Q: What is the target, and where does the binder sit?

A: It is adenine phosphoribosyltransferase from Bacteroidota, a purine salvage enzyme, or possibly one domain of it. The site spans strands, helices and loops, mixing aromatic and aliphatic patches with charged side chains.

Q: The target sequence is: MSVREKIDNVIRTVPDFPKNGINFKDITSLLMDSELSNKIIDTFIQRLKNIKVDAIVGIESRGFLYGFLLANKMNIPFIPIRKKGKLPSETISMSYKLEYGTSTIEVHKKDIKKDWNILIHDDLLATGGTATAAAELIKKLDAKVAGFAFIISLDYLSGKSCLKKYSTNIITLKDYLI

The starting minibinder, 65 residues long, is: RRLDRAELIDKQIAEYRDASGRRRIAELDVYRLPDGRFRYVLILPGDAATEVYDDDRYFGFDYRQ

In silico complex, binder last:
């Protein structure tokens, strides 16, 4: 069974939530499967083998989990990108629009060095709005976007196309085409 | 569209049936409302309207009181 098939099988389904006929997919069940989690990390590392990466940023909060595991396995720094107001030191921020309001993310200015090659990680790629804002933060710090790594992609939302202007290295493991 | 006091706290996924009866995966955004409840916004592909549901429950990581 492929990694993508294992990911799909392990994702927990909560039937009829938040409404009848809508089945919530709880991707946190991946955390219970240590063997699959190790294979996810090994798959990311294999996909990254020809890409220079100096550090990994993970987007709050599910991007912290596999993002830290990946950075630790690669022996490189992990840097959290958090919602505004959650980081205690000097930050730089970026806002982006949502269906229902706005979101602002931020990162510590001193945690990212000029000209670093940064991998941006989150668990889900949908429209690409959050990852785009993260990429803009990296550019504002005069660092380079080495690429993006996601566990799940909703390909029909075209998030990959909006990320291509920052890097062609867009790694996804389970793609939902429709 | 309301750009009010709702805070996006998570982006999740859900399975639904489209008009043809086929199972599809869609984005399910989760907002915290000022009253402490959660708003789930199902973002359907194409020009389909979003669907909105409120609930007291949230299954993800939320570090706020």
């Amino acid at each position: 069974m492929s990694v993508r098939e294992k990911i799909d099988n392990v994702i927990r389904t909560v039937p009829d939530f938040p409404k009848n006929g809508i089945n919530f997919k709880d991707i946190t069940s991946l955390l219970m499967d240590s063997e699959l989690s190790n294979k996810i990390i090994d798959t990311f590392i294999q996909r990254l083998k020809n890409i220079k990466v100096d550090a990994i940023v993970g987007i709050e909060s599910r991007g912290f989990l596999y993002g830290f595991l990946l950075a630790n396995k690669m022996n490189i720094p992990f840097i959290p990108i958090r919602k505004k107001g959650k980081l205690p030191s000097e930050t730089i921020s970026m806002s982006y629009k949502l269906e229902y309001g706005t979101s602002t993310i931020e990162v510590h200015k001193k945690d990212i060095k000029k000209d670093w090659n940064i991998l941006i990680h989150d668990d889900l790629l949908a429209t690409g709005g959050t990852a785009t804002a993260a990429a803009e933060l990296i550019k504002k710090l005069d660092a380079k976007v080495a690429g993006f790594a996601f566990i799940i992609s909703l390909d029909y939302l075209s998030g990959k196309s909006c990320l291509k202007k920052y890097s062609t290295n867009i790694i996804t493991l389970k793609d939902y085409l429709i | 569209r309301r750009l009010d006091r709702a805070e996006l706290i998570d982006k999740q996924i859900a399975e639904y049936r489209d008009a043809s009866g086929r199972r599809r995966i869609a984005e399910l955004d989760v907002y915290r409302l000022p009253d402490g409840r959660f708003r789930y916004v199902l973002i359907l592909p194409g020009d389909a309207a979003t669907e909105v549901y409120d609930d007291d429950r949230y299954f993800g990581f939320d570090y706020r009181q």

What are the answers based on?

A: Structures and effects on binding are all computed, not measured. Each variant is built on the best design so far, the incumbent, and compared with it.

Q: What do L3->P, P45->D and F61->R do?

A: Predicted affinity is about unchanged, so the starting design remains the incumbent. P3 reaches target Y100, but D45 gives up proline's contact with target Y156, and R61 loses phenylalanine's hold on target L31 and L65. Gains and losses may offset each other.

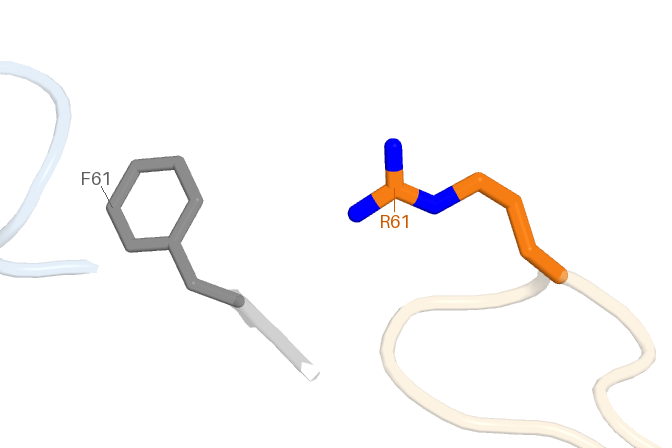
F61->R, with the old binder overlaid on the new pose and the old side chain gray, the new orange; target residues, blue in close-ups, are too distant to appear here. These views use one predicted model apiece and draw its polar contacts as dashes; the text counts only contacts that most of the models share.

Q: And F59->P alone?

A: It comes out far ahead in the prediction and becomes the incumbent. Both residues lie against target F17 and F24, so local contacts do not explain the gain. Proline may stiffen this binder loop. Elsewhere, binder Q12 gains hydrogen bonds to target D26 and the backbone of I27.

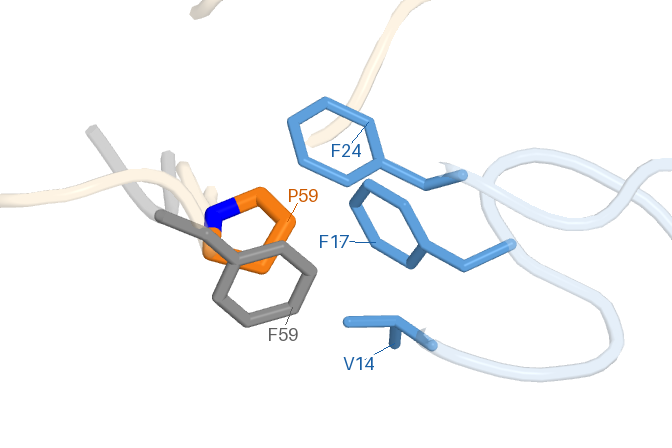
F59->P near target V14, F17 and F24, with the old binder overlaid on the new pose.

Q: What about D55->H?

A: The calculation sees little difference, and the mutation is not kept. On the binder's fourth strand, histidine touches target P18 as well as the F17 that aspartate already reaches, apparently too small an addition to matter alone.

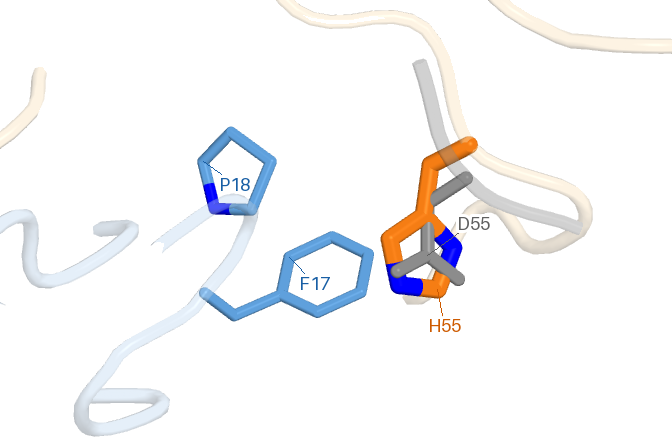
D55->H beside target F17 and P18.

Q: Y31->N, P45->V and E51->N together?

A: The predicted effect is negative. N31 still meets target Y100 but lacks tyrosine's hydrogen bond to the target E99 backbone. V45 keeps the contact with target Y156, and position 51 hardly participates. Binder E27 also loses its contacts around target Y156, so no single cause stands out.

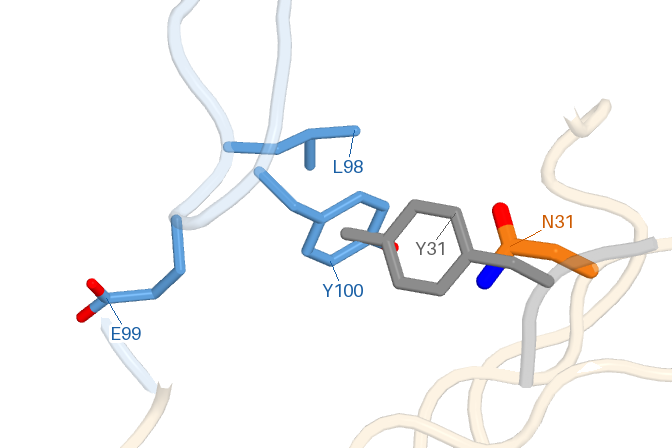
Y31->N near target L98, E99 and Y100.

Q: How does Q12->L fare?

A: It is disfavored by the calculation. Leucine, on the binder's first strand, still rests on target F24 but cannot make glutamine's hydrogen bonds to target D26 and I27. This suggests that the position needs a polar group as well as packing.

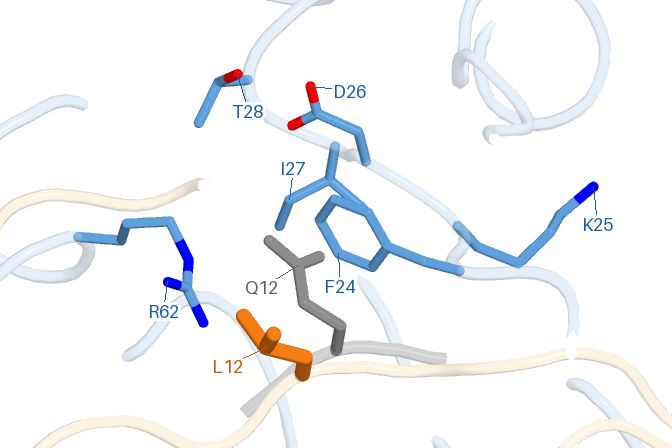
Q12->L near target F24, D26, I27 and R62.

Q: E27->L with L44->P and R64->D?

A: The variant is roughly level in the prediction and is set aside. L27 reproduces glutamate's contacts with target A126, L154, Y156 and L157, while position 44 only grazes target Y156. D64 gains a salt bridge with target K86 but sits near target E60, whose like charge may cancel the benefit.

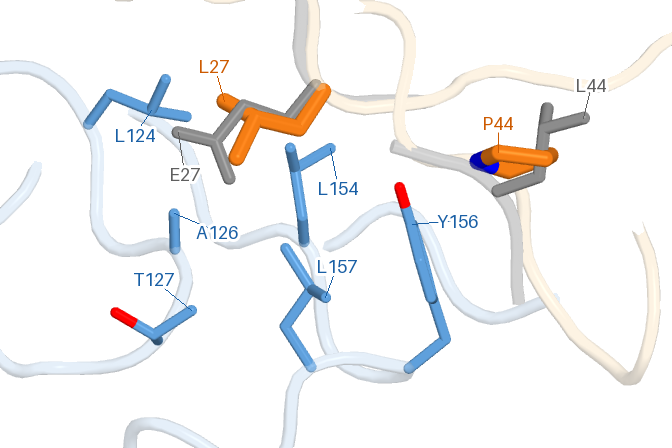
E27->L and L44->P near target A126, L154, Y156 and L157.

Q: L3->F, Q12->D and L44->P?

A: Predicted affinity hardly moves, and the incumbent stays. F3 reaches target Y100, and P44 makes no lasting contact. D12 keeps target F24 and exchanges glutamine's hydrogen bonds for a salt bridge with target R62, plausibly an even trade.

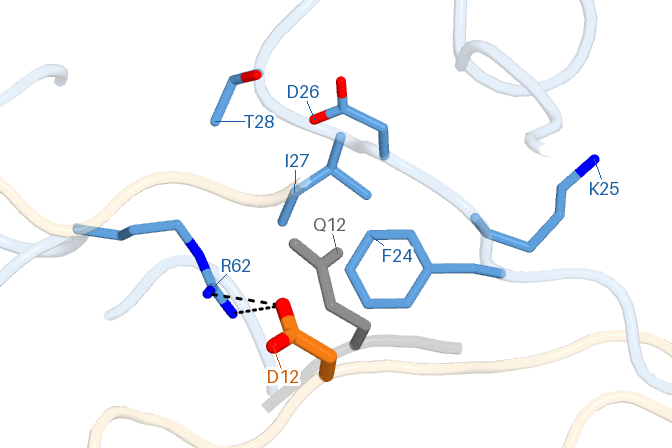
Q12->D near target F24, D26, I27 and R62.

Q: What happens with L3->F, E27->L and D55->H?

A: The predicted effect is positive, and all three are carried forward. L27 retains glutamate's contacts and may better suit the nonpolar patch of target A126, L154 and L157. H55 adds target P18, F3 has no stable partner, and binder R23 gains a salt bridge with target D8. Each mutation has already appeared in a neutral variant, so none earns the credit alone.

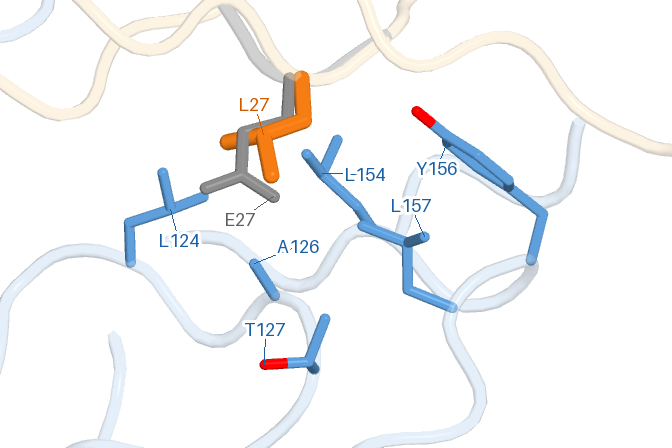
E27->L beside target A126, L154, Y156 and L157.

Q: L8->F, Q12->D and I13->L?

A: This set is favored by the calculation and becomes the incumbent. F8 stays on target L98 and adds a backbone hydrogen bond to target K83. D12 again trades its hydrogen bonds for a salt bridge with target R62. L13 keeps the backbone pairing with target K25 while exchanging target I27 for I152. Binder K11 also gains target D122 and L124, so the first strand as a whole may fit better.

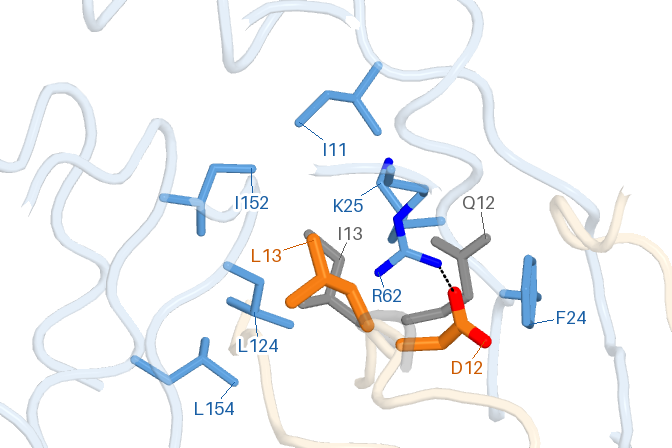
I13->L and Q12->D near target F24, K25, R62, L124, I152 and L154.

Q: What does E15->L do?

A: Predicted affinity is lower. The backbone pairing with target N23 survives, but leucine cannot replace glutamate's side-chain hydrogen bond to that residue or its salt bridge with target K25. Losing the charge pair probably matters.

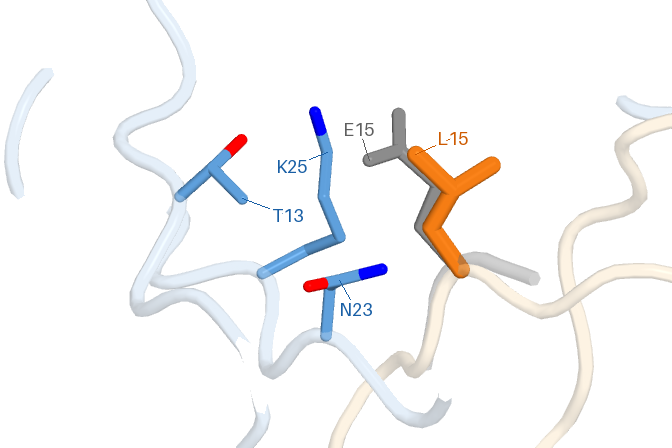
E15->L near target T13, N23 and K25.

Q: And E15->L combined with L27->Y and V52->F?

A: That comes out far behind in the prediction. L15 again lacks the salt bridge, and Y27 loses target A126 and the backbone hydrogen bond to target Y156. F52 gains contact with target Y100, but binder K11 and L13 both leave target L124. Tyrosine may be too bulky here, though it is not tested alone.

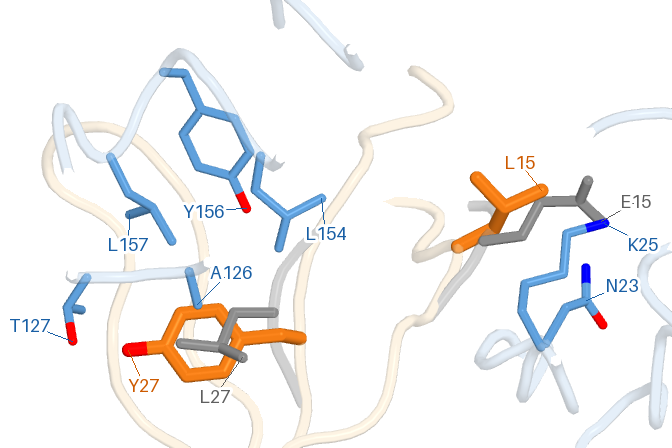
L27->Y and E15->L near target N23, K25, A126, L154 and Y156.

Q: L13->A, A14->L and A26->P?

A: The predicted effect is strongly negative. A13 keeps its backbone pairing but no longer reaches target L124, I152 and L154. L14 adds packing around target P18, I22 and F24, while P26 draws back from target Y156. Emptying the hydrophobic pocket is a likely cost, and proline may also distort the binder's second strand.

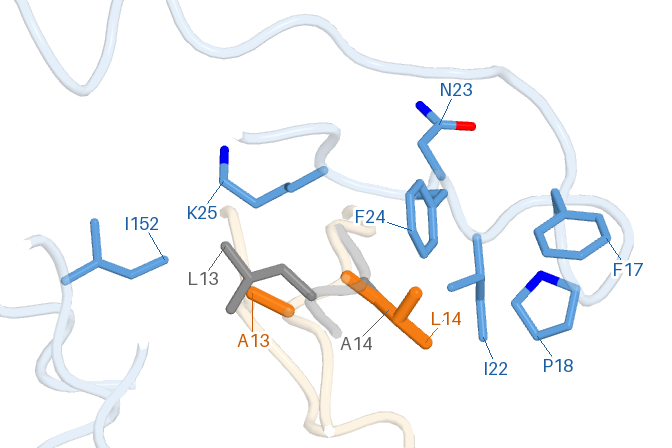
L13->A and A14->L near target P18, I22, F24, K25 and I152.

Q: How about K11->V, H55->V and Y58->I?

A: Together they are expected to hurt considerably. V11 still touches target L124 but loses the salt bridge with target D122. V55 gives up target P18, and I58 loses tyrosine's contact with target F24. Both charge pairing and ring packing go, and their shares cannot be separated.

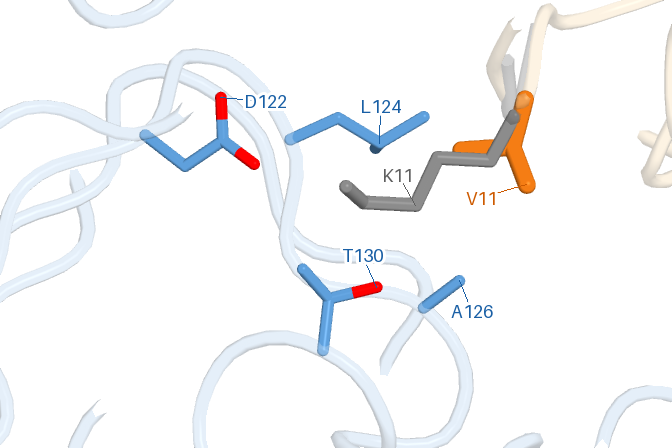
K11->V near target D122, L124, A126 and T130.

Q: K11->T by itself?

A: The calculation disfavors it. Threonine retains the backbone hydrogen bond to target R62 but loses both target D122 and L124. Lysine probably fits because its long hydrocarbon stem lies on the leucine while its charged tip reaches the aspartate.

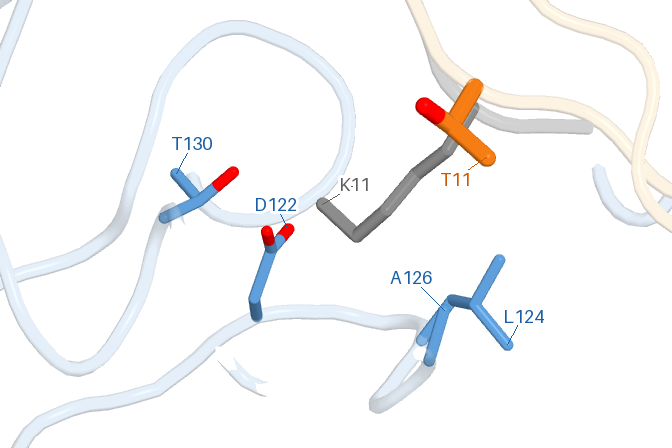
K11->T near target D122, L124, A126 and T130.

Q: D12->T, T50->S and P59->F?

A: The variant falls behind in the prediction. T12 replaces the salt bridge to target R62 with a hydrogen bond to the target K25 backbone, and position 50 stays peripheral. F59 meets the same target F17 and F24 as proline, but nearby binder Y58 and Y63 lose contacts, consistent with proline organizing this loop.

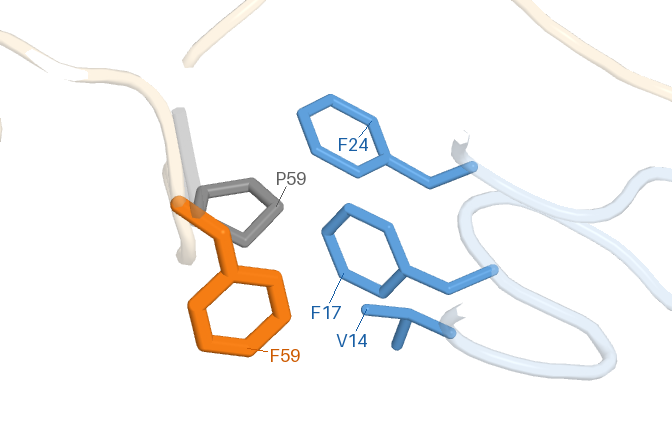
P59->F near target V14, F17 and F24.

Q: F8->L, P45->D and H55->D?

A: They are expected to hurt. L8 preserves phenylalanine's contacts with target K83 and L98, but D45 loses target I178 and D55 loses target P18. Binder K11 also parts from target D122 and L124. Aspartates may be poor partners for these nonpolar patches, although each appears in an earlier neutral comparison.

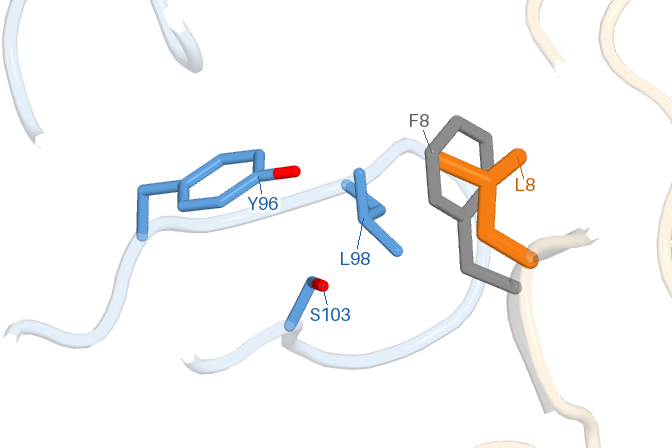
F8->L near target Y96, L98 and S103.

Q: What about V41->T?

A: The predicted effect is about neutral, and valine stays. Threonine has a similar branched shape and lies against target Y100 just as valine does, so this spot on the binder's third strand seems to tolerate a hydroxyl.

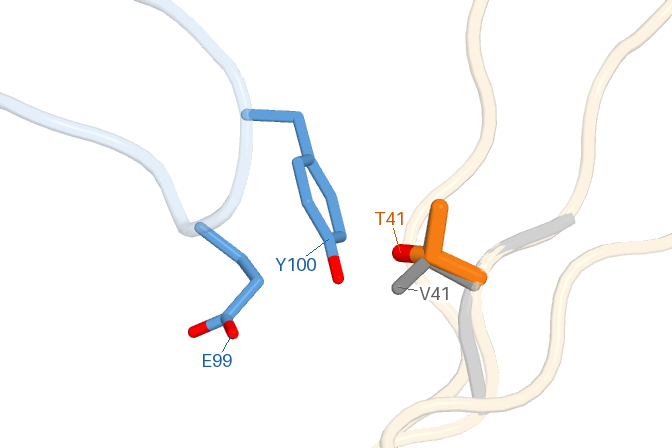
V41->T beside target E99 and Y100.

Q: And Y40->S?

A: Predicted affinity drops. Tyrosine covers target F17 and P18, whereas serine has no lasting contact, and binder H55 loses P18 too. A large ring probably helps hold this target loop against the binder's sheet.

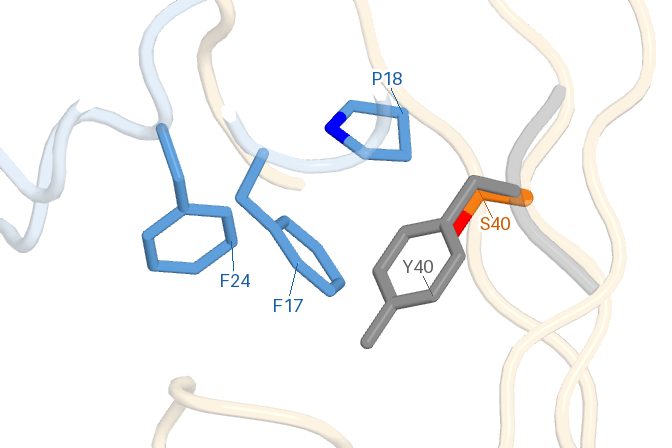
Y40->S near target F17, P18 and F24.

Q: Which design is best overall?

A: The one carrying L3->F, L8->F, Q12->D, I13->L, E27->L, D55->H and F59->P. It comes out far ahead of the start, with a confidently predicted interface.

Its sequence is: RRFDRAEFIDKDLAEYRDASGRRRIALLDVYRLPDGRFRYVLILPGDAATEVYDHDRYPGFDYRQ

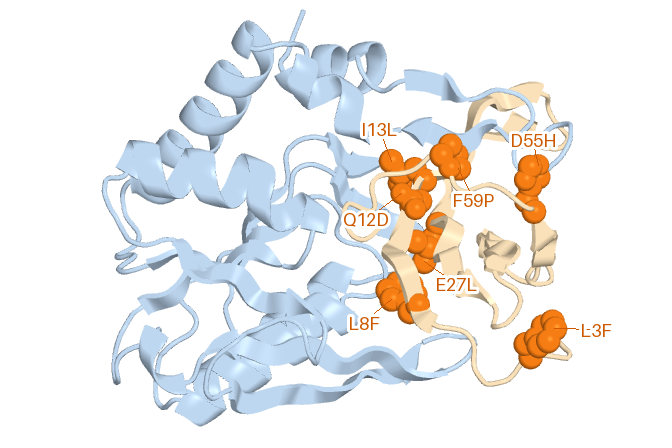
The final complex, with the target pale blue, the binder pale orange and side chains that differ from the start as orange spheres.

Q: So what does this target want from a binder?

A: The predictions favor a first strand that pairs its backbone with target N23 and K25 and offers matching charges: binder K11 for target D122, D12 for target R62, and E15 for target K25. Glutamine also serves at position 12. Between these charges, binder position 13 suits leucine or isoleucine, reaching toward target L124 and L154.

Around that strand, the calculation favors binder Y40 over target F17 and P18, and proline at binder position 59, the clearest single gain. Binder F8 on target L98, L27 on target A126, L154 and L157, and H55 on target P18 belong to favored combinations, without individual proof. Binder position 41 accepts valine or threonine.

The predictions argue against leucine at binder positions 12 and 15, and against shortening K11 or Y40. With less certainty, because the mutations come in groups, they also discourage alanine at 13, proline at 26 and tyrosine at 27.